The surface that the nanobody covered on the target, a thiol reductase thioredoxin, was mostly helical, bordered by loops and strands. All structures and binding outcomes described here came from prediction, and none was measured.

Target sequence: MRRVTIKNFWSYDSDECNIQIPIIKDLEEIFKGRVVFENINAEENKEEVERYGIKEFPTIIVECNGREKERFIGLTQELFLKKAIERALSECQ

Starting nanobody: QVQLQESGGGLVQPGGSLRLSCIASGRTSSITLMGWFRQVPGKERTFVSGIGLRRDKPYYVNSVKGRFTISRDRAKNTVYLQMNSLKPEDTAVYYCAAVELPEFLLYWGQGTQVTVSS

Structure prediction before any mutation:
Amino acid sequence: MRRVTIKNFWSYDSDECNIQIPIIKDLEEIFKGRVVFENINAEENKEEVERYGIKEFPTIIVECNGREKERFIGLTQELFLKKAIERALSECQ
Amino acid sequence: QVQLQESGGGLVQPGGSLRLSCIASGRTSSITLMGWFRQVPGKERTFVSGIGLRRDKPYYVNSVKGRFTISRDRAKNTVYLQMNSLKPEDTAVYYCAAVELPEFLLYWGQGTQVTVSS
């Protein structure tokens, strides 16, 4: 089964992570049942932060079957993320 | 639980000003950011301005910098958006939002219409 995942890496030290939340929540509703959203706290997941090479927050990664397709560094508006998710859903084979 | 009530929307001519207010009530002590998003019918809701409540640090989308100013009154649990030099492209429904991290809790107001037209 093909699986598109959105990983939102966030930190307590970034107000932009707060601003990103309404955008993530809206996308969760739009893609309900088709995309898995994971919110990953950097302070509690240091190994995963290192494995992905995350240096700024928020960082949002779009994956297909665990393989990175796109990466967005910093506050990212809904339209850009929506289009990236749609591309991933179309191309994930 | 948090309730948000917006006010201050209306009809204004290009170049005019409006001041939006958002009053938070209920369990407000855990809110980490309050801010404003706007939506034009048929388009995605977009970030306009926010204020981080830990540091009182303001944030703005580039298209409103220099024209809009966000501020808050701690005693009243109220956030204001002063909107100056309004343009027709600022026409939208403006929603107040409040966020709590790490719980990922999000609250919305019901929205207030801002219309900028000649």
């Amino acid at each position: 089964m093909r699986r598109v995942t959105i990983k939102n890496f966030w930190s307590y030290d970034s107000d932009e992570c707060n601003i990103q939340i309404p955008i993530i929540k809206d996308l969760e509703e739009i893609f309900k049942g088709r995309v898995v959203f994971e919110n990953i706290n950097a302070e509690e997941n240091k190994e995963e932060v290192e494995r992905y090479g995350i240096k700024e927050f928020p960082t949002i990664i779009v994956e297909c079957n665990g393989r990175e397709k796109e990466r967005f560094i910093g506050l990212t508006q809904e339209l850009f993320l929506k289009k990236a998710i749609e591309r991933a859903l179309s191309e994930c084979q | 639980q948090v309730q948000l009530q917006e006010s201050g929307g209306g009809l204004v001519q290009p170049g005019g000003s409006l001041r939006l207010s958002c009053i938070a009530s209920g369990r407000t002590s855990s809110i980490t950011l309050m801010g404003w998003f706007r939506q034009v019918p048929g388009k995605e809701r977009t970030f306009v301005s926010g204020i981080g409540l830990r540091r009182d640090k303001p944030y703005y989308v580039n298209s409103v910098k220099g024209r809009f100013t966000i501020s808050r009154d701690r005693a009243k649990n109220t956030v204001y958006l002063q909107m100056n030099s309004l343009k027709p492209e600022d026409t939208a429904v403006y929603y107040c939002a409040a966020v709590e991290l790490p719980e990922f809790l999000l609250y919305w107001g019901q929205g207030t219409q801002v219309t900028v037209s000649s």

Numbering runs sequentially along each chain and follows no antibody scheme. At the start, the binder's CDR3 lay across the target's Trp10, Tyr12 and the helical stretch from Cys17 to Lys25. CDR1 met target Asn18 and Ile19, CDR2 faced the acidic Asp13, Asp15 and Glu16, and framework residues reached Pro22, Ile23 and the region from Leu75 to Lys82. Each candidate was compared with the baseline, the best design up to that point. Swaps always refer to the binder.

Given G52I + F104L, predicted binding stayed level. In CDR2, Gly52 had only grazed target Asp15, whereas isoleucine reached both Asp15 and Asn18. In CDR3, Leu104 kept the phenylalanine's contacts with target Trp10, Ile21 and Asn39, and its backbone hydrogen bond to Lys25. Binder Val99 and Leu101 lost some packing, perhaps offsetting the gain. Neither swap was kept.

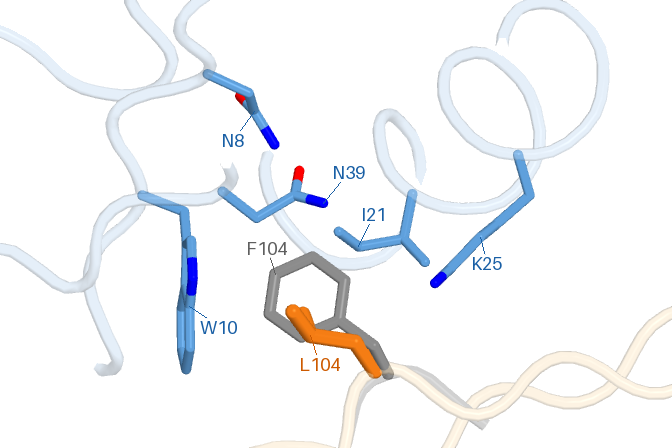
F104L is shown by target Trp10, Ile21, Lys25 and Asn39, with the old side chain gray, the new one orange and target residues blue. Here and below, any dashes link polar atoms that lie close in one sampled model; the description keeps to bonds found in a majority of the models.

Adding R55S + P102I was expected to make binding tighter. CDR2 position 55 traded a salt bridge with target Asp15 for a serine hydrogen bond. In CDR3, Ile102 kept the proline's contact with target Tyr12 but left Trp10, while binder Leu101 shifted from Ile21 toward Tyr12. Removing proline may have let the loop settle differently, though the contacts offered no clear explanation. Both swaps entered the baseline.

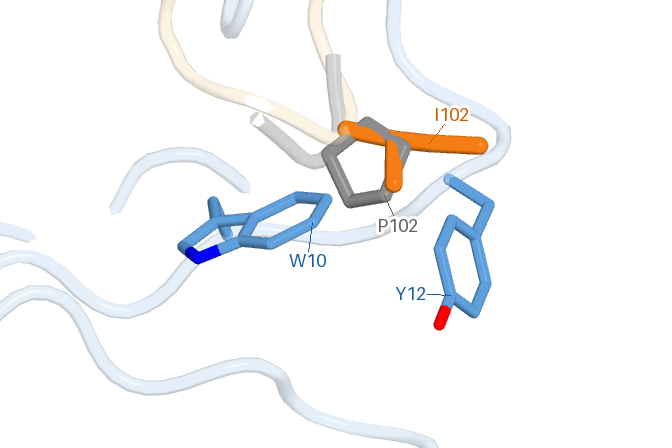
P102I is shown beside target Trp10 and Tyr12.

For the candidate carrying G52A + L101V + F104L, modelled association was disfavored relative to the baseline. Ala52 rested on target Asp15 and Leu104 preserved its predecessor's contacts, but the shorter Val101 held only Trp10 and Asn18, giving up Tyr12 and Cys17. Binder Ser55 also lost its hydrogen bond. Reduced reach at CDR3 position 101 was a plausible cause, and the candidate was dropped.

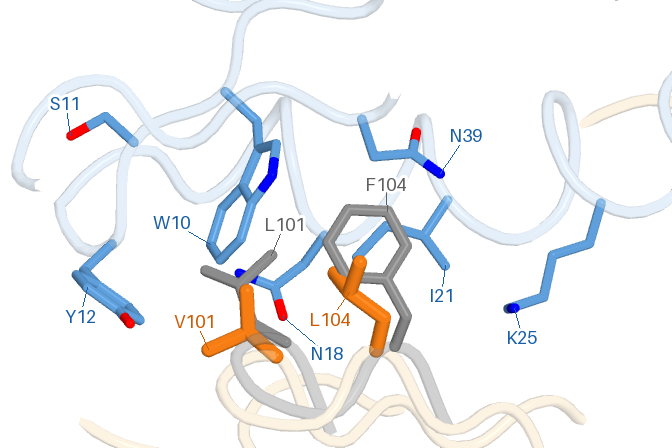
L101V and F104L are shown among target Trp10, Tyr12, Asn18, Ile21 and Lys25.

Relative to the baseline, T32Y + L101T was predicted to bind far worse. No reliable placement on the target emerged, so new contacts could not be read. The swaps replaced CDR1 Thr32, which had hydrogen-bonded to target Asn18, with a bulky ring, and shortened the leucine that had spanned Trp10, Tyr12, Cys17 and Asn18. Either could have been responsible.

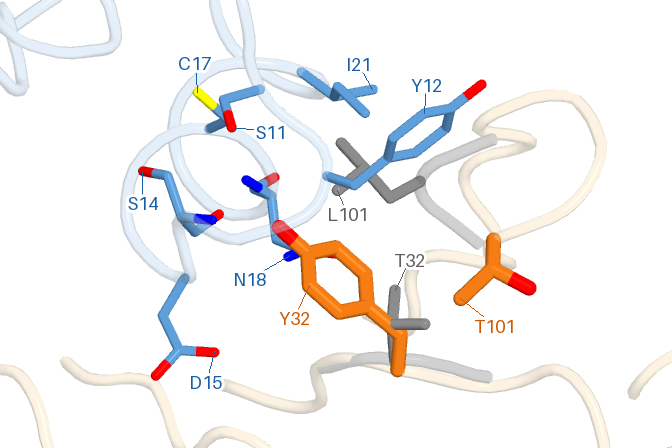
L101T and T32Y are laid onto the earlier design's pose, near target Tyr12, Asp15, Cys17 and Asn18.

With T32Q + V99N + F104M, computed binding weakened sharply. Gln32 lost the hydrogen bond to target Asn18 and only brushed the surface. In CDR3, Asn99 formed hydrogen bonds to Asn18 but abandoned the valine's contacts with Ile21 and Pro22. Met104 lost target Trp10 and the backbone bond to Lys25. The new polar bonds apparently could not repay these losses.

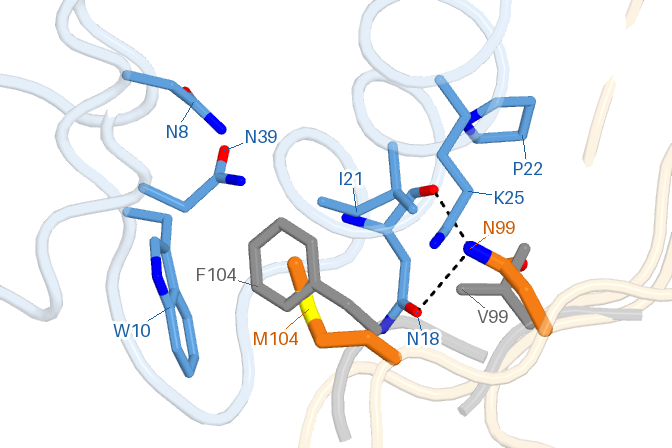
F104M and V99N are shown with target Trp10, Asn18, Ile21, Pro22 and Lys25.

Predicted binding dropped given L33Y + V99T. In CDR1, Tyr33 covered target Asn18 and Ile19 as leucine had. Thr99, close to valine in shape, kept Ile21 and Pro22 and hydrogen-bonded to Asn18, while binder Phe104 slid from Trp10 toward Ile24. Both swaps put a hydroxyl near nonpolar surface, where shedding water may have cost more than it returned. The baseline stood.

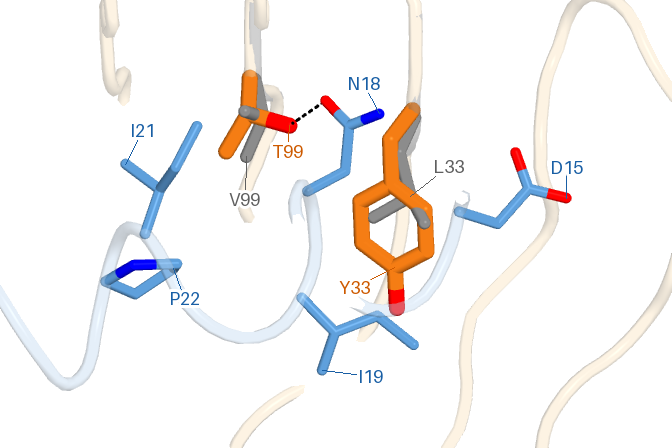
V99T and L33Y are shown against target Asn18, Ile19, Ile21 and Pro22.

Adding L101Q + F104T was expected to make binding no different. Gln101 gave up target Cys17 but still lay against Trp10, Tyr12 and Asn18, and it hydrogen-bonded to the backbone of Ser11 and Tyr12. The small Thr104 lost Trp10 and Asn39, retaining Ile21 and the backbone bond to Lys25. Binder Arg45 gained a salt bridge with target Asp26. Gains and losses seemed to cancel, and the pair was not adopted.

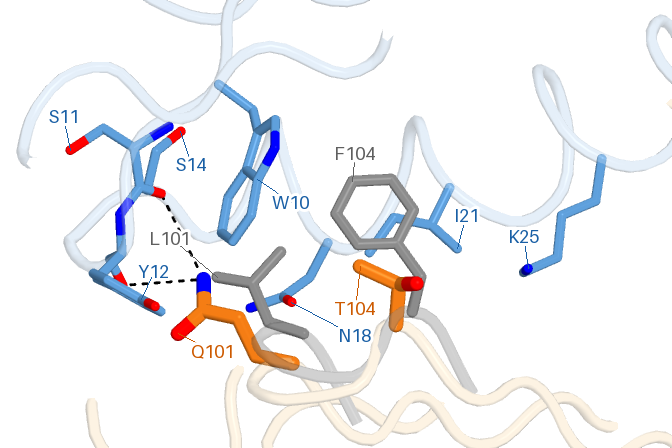
L101Q and F104T are shown near target Trp10, Ser11, Tyr12, Ile21 and Lys25.

For the candidate carrying Y59N + F104V + L106E, modelled association was strongly disfavored. CDR2 Tyr59 had hydrogen-bonded to target Asp15 and leaned on Asp15, Glu16 and Ile19; asparagine reached only Ile19. Val104 lost Trp10 and Asn39. In CDR3, Glu106 left Pro22 and touched Lys25 without forming a salt bridge. The interface thinned at all these sites, so no single swap could be blamed.

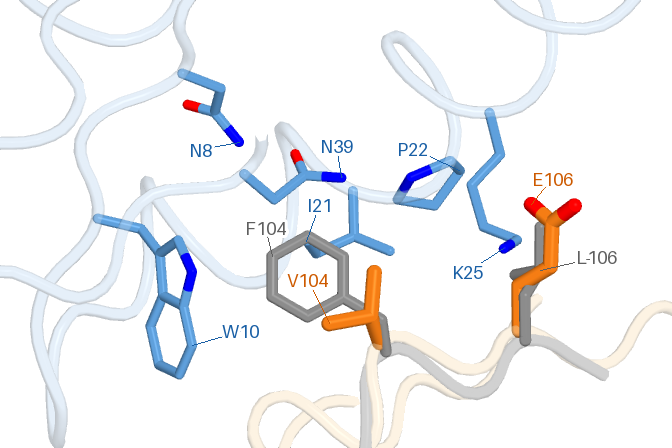
F104V and L106E are shown with target Trp10, Ile21, Pro22, Lys25 and Asn39.

Compared with the baseline, G52R + Y59R + L101F was predicted to bind much worse, and the complex could not be modelled with confidence. Arginines might have seemed suited to the target's acidic Asp15 and Glu16. However, one added great bulk where glycine had been, and the other removed the tyrosine's ring and hydroxyl. Phenylalanine also enlarged position 101. Crowding was a possible explanation.

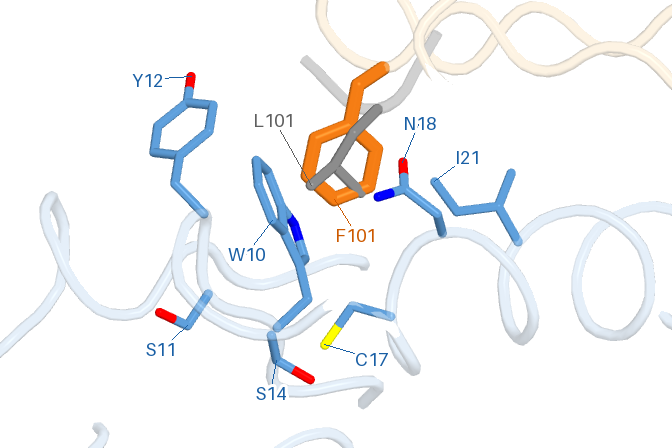
L101F is shown among target Trp10, Tyr12, Cys17, Asn18 and Ile21.

With V99Y + I102K, computed binding weakened greatly. Tyr99 still touched target Ile21 and Pro22 but lost Asn18, and Lys102 found no lasting partner where isoleucine had met Tyr12. Framework residues Phe37 and Trp108 of the binder both came away from Pro22, suggesting that the large ring at 99 propped the binder off the helix.

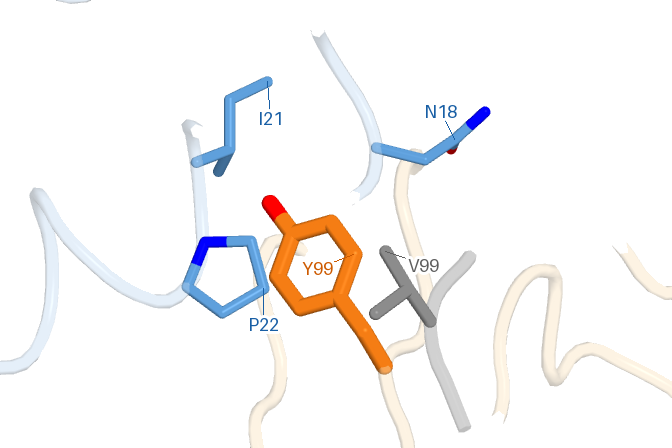
V99Y is shown beside target Asn18, Ile21 and Pro22.

Given V99Y + L101F, predicted binding dropped steeply, and no trustworthy arrangement of the complex was found. Binder Val99 and Leu101 had together covered the target from Trp10 and Tyr12 to Pro22. Aromatic rings at both positions probably exceeded the space available, in line with the earlier candidates containing either swap. The baseline was unchanged.

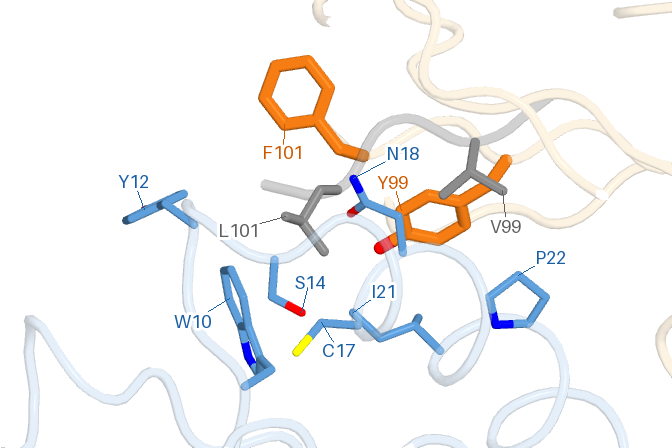
L101F and V99Y are shown with target Trp10, Tyr12, Asn18, Ile21 and Pro22.

Adding L33F + F104L was expected to make binding tighter. Phe33 retained target Asn18 and Ile19 and extended to Asp15, without the hydroxyl of the tyrosine tried earlier. Leu104 again reproduced the phenylalanine's contacts. Binder Leu101 regained target Ile21, while Phe47 lost Leu75. The wider cover at 33 was an appealing explanation, but the swaps were not separated. Both were carried forward.

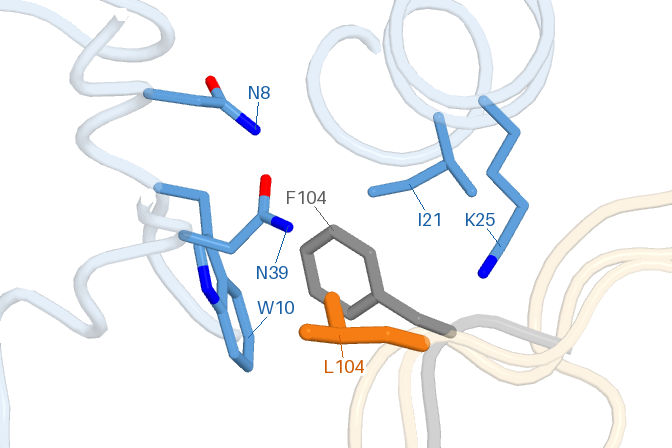
F104L is shown near target Trp10, Ile21, Lys25 and Asn39.

For the candidate carrying V99L + L101M + L106I, modelled association was heavily disfavored relative to the new baseline. Leu99 lost target Ile21, Ile106 picked it up, and Met101 matched the leucine's contacts. Elsewhere in the binder, Ile102 left target Tyr12 and Leu104 lost its backbone bond to Lys25. These conservative swaps may together have displaced CDR3, which suggested that shape mattered as well as hydrophobicity.

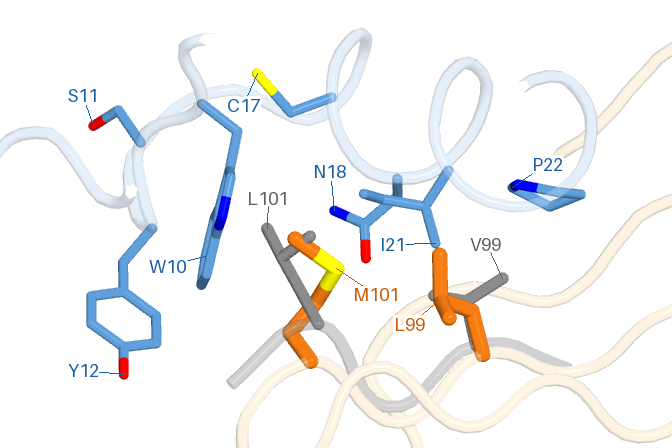
L101M and V99L are shown among target Trp10, Tyr12, Asn18, Ile21 and Pro22.

Relative to the baseline, G52I + I102R + L106V was predicted to bind better. Ile52 reached target Asp15 and Asn18, Arg102 stayed against Tyr12, and Val106 added Ile21 to the leucine's Pro22 and Lys25. Framework Phe37 gained packing with target Ile23, and Glu44 with Leu79 and Lys82, although Ser55 lost its hydrogen bond and Val99 and Leu101 shed some contact. G52I had earlier been part of a level result, so the credit stayed with the combination, which became the baseline.

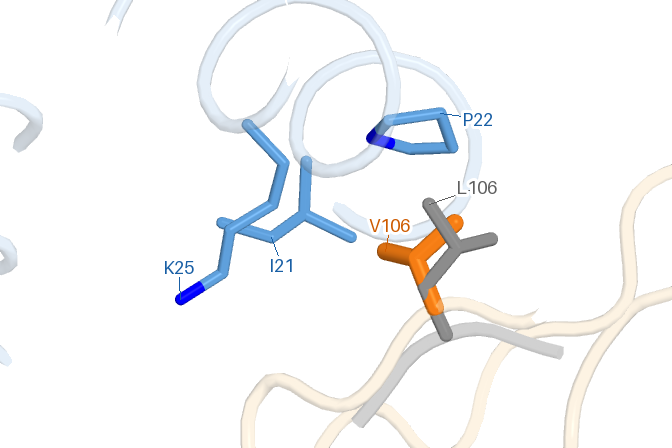
L106V is shown against target Ile21, Pro22 and Lys25.

With I52M + L104P, computed binding weakened. Met52 touched the same target residues as isoleucine, Asp15 and Asn18. Pro104 kept only Ile21, losing Trp10, Asn39 and the backbone hydrogen bond to Lys25. Proline has no amide hydrogen and restricts the chain's geometry, making it the likelier cause. Neither swap was kept.

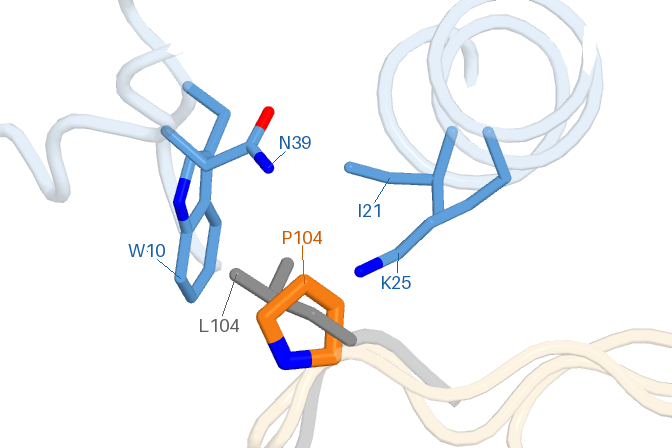
L104P is shown with target Trp10, Ile21, Lys25 and Asn39.

Given I52M + L104D + V106T, predicted binding dropped. Met52 again preserved the contacts at its position. Asp104 kept the backbone bond and added a salt bridge to target Lys25, but left Trp10 and Ile21. Thr106 and binder Val99 also lost Ile21, and the bridge from binder Arg45 to target Asp26 disappeared. The new charge pair seemed a poor exchange for uncovering nonpolar surface.

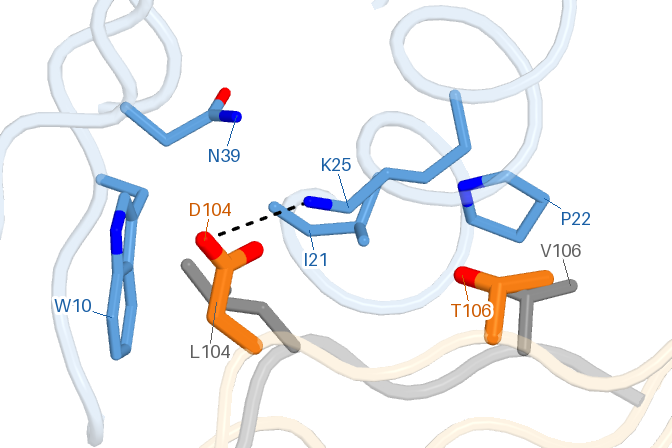
L104D and V106T are shown near target Trp10, Ile21, Pro22 and Lys25.

Adding L101Y + L104I + V106I was expected to make binding far weaker. Tyr101 hydrogen-bonded to the backbone of target Tyr12 but lost Trp10. Ile104 lost Ile21 and the backbone bond to Lys25, and binder Val99 also left Ile21. Ile106 matched the valine's contacts. As with phenylalanine, a ring at 101 may have fitted poorly, though the accompanying swaps left this uncertain.

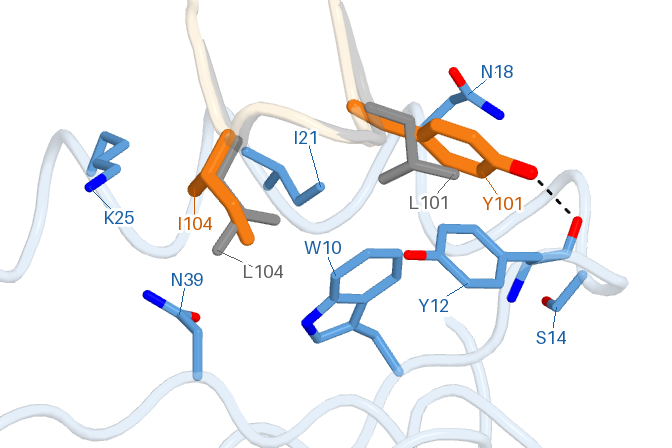
L101Y and L104I are shown among target Trp10, Tyr12, Asn18, Ile21 and Lys25.

The best design overall carried L33F + G52I + R55S + P102R + F104L + L106V. It was predicted to bind far better than the start, with a confidently modelled interface.

Final nanobody: QVQLQESGGGLVQPGGSLRLSCIASGRTSSITFMGWFRQVPGKERTFVSGIILRSDKPYYVNSVKGRFTISRDRAKNTVYLQMNSLKPEDTAVYYCAAVELRELLVYWGQGTQVTVSS

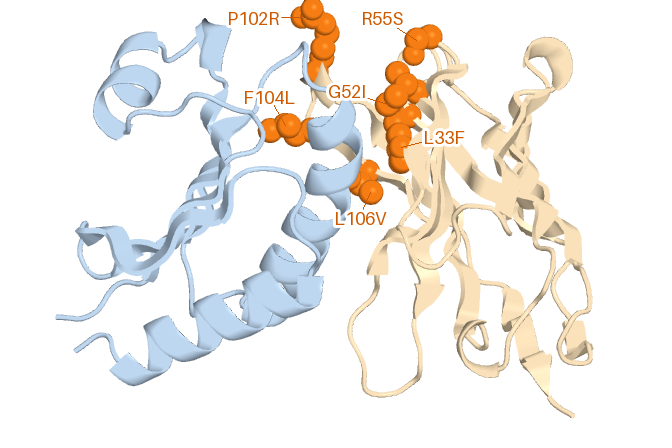
The whole final complex is shown with the target pale blue, the binder pale orange and side chains that differ from the start as orange spheres.

The predictions favored a binder that covered the target's Trp10, Ile21 and Pro22 with closely fitting aliphatic side chains from CDR3: valine at 99 and 106, and leucine at 101 and 104, with the backbone at 104 bonded to target Lys25. Every candidate that replaced Val99 fared worse. At 101, only glutamine, which reached the target backbone, appeared in a level result. Position 102 accepted isoleucine or arginine against Tyr12.

Around target Asp15, Asn18 and Ile19, the favored binder residues were Thr32 and Tyr59 for hydrogen bonding, and Phe33 and Ile52 for nonpolar cover, with serine accepted at 55. In the framework, Phe37 and Trp108 covered target Pro22, Phe47 met Ile19 and Gln77, and Glu44 and Arg45 paired with Lys82 and Asp26. These framework positions were never varied.

Since swaps always came in groups, preferences at single positions remained inferences. On that footing, the predictions argued against aromatic rings at 99 or 101, replacing Thr32 or Tyr59, breaking the backbone bond at 104, and buying a hydrogen bond or salt bridge at the cost of packing against target Ile21 and Pro22.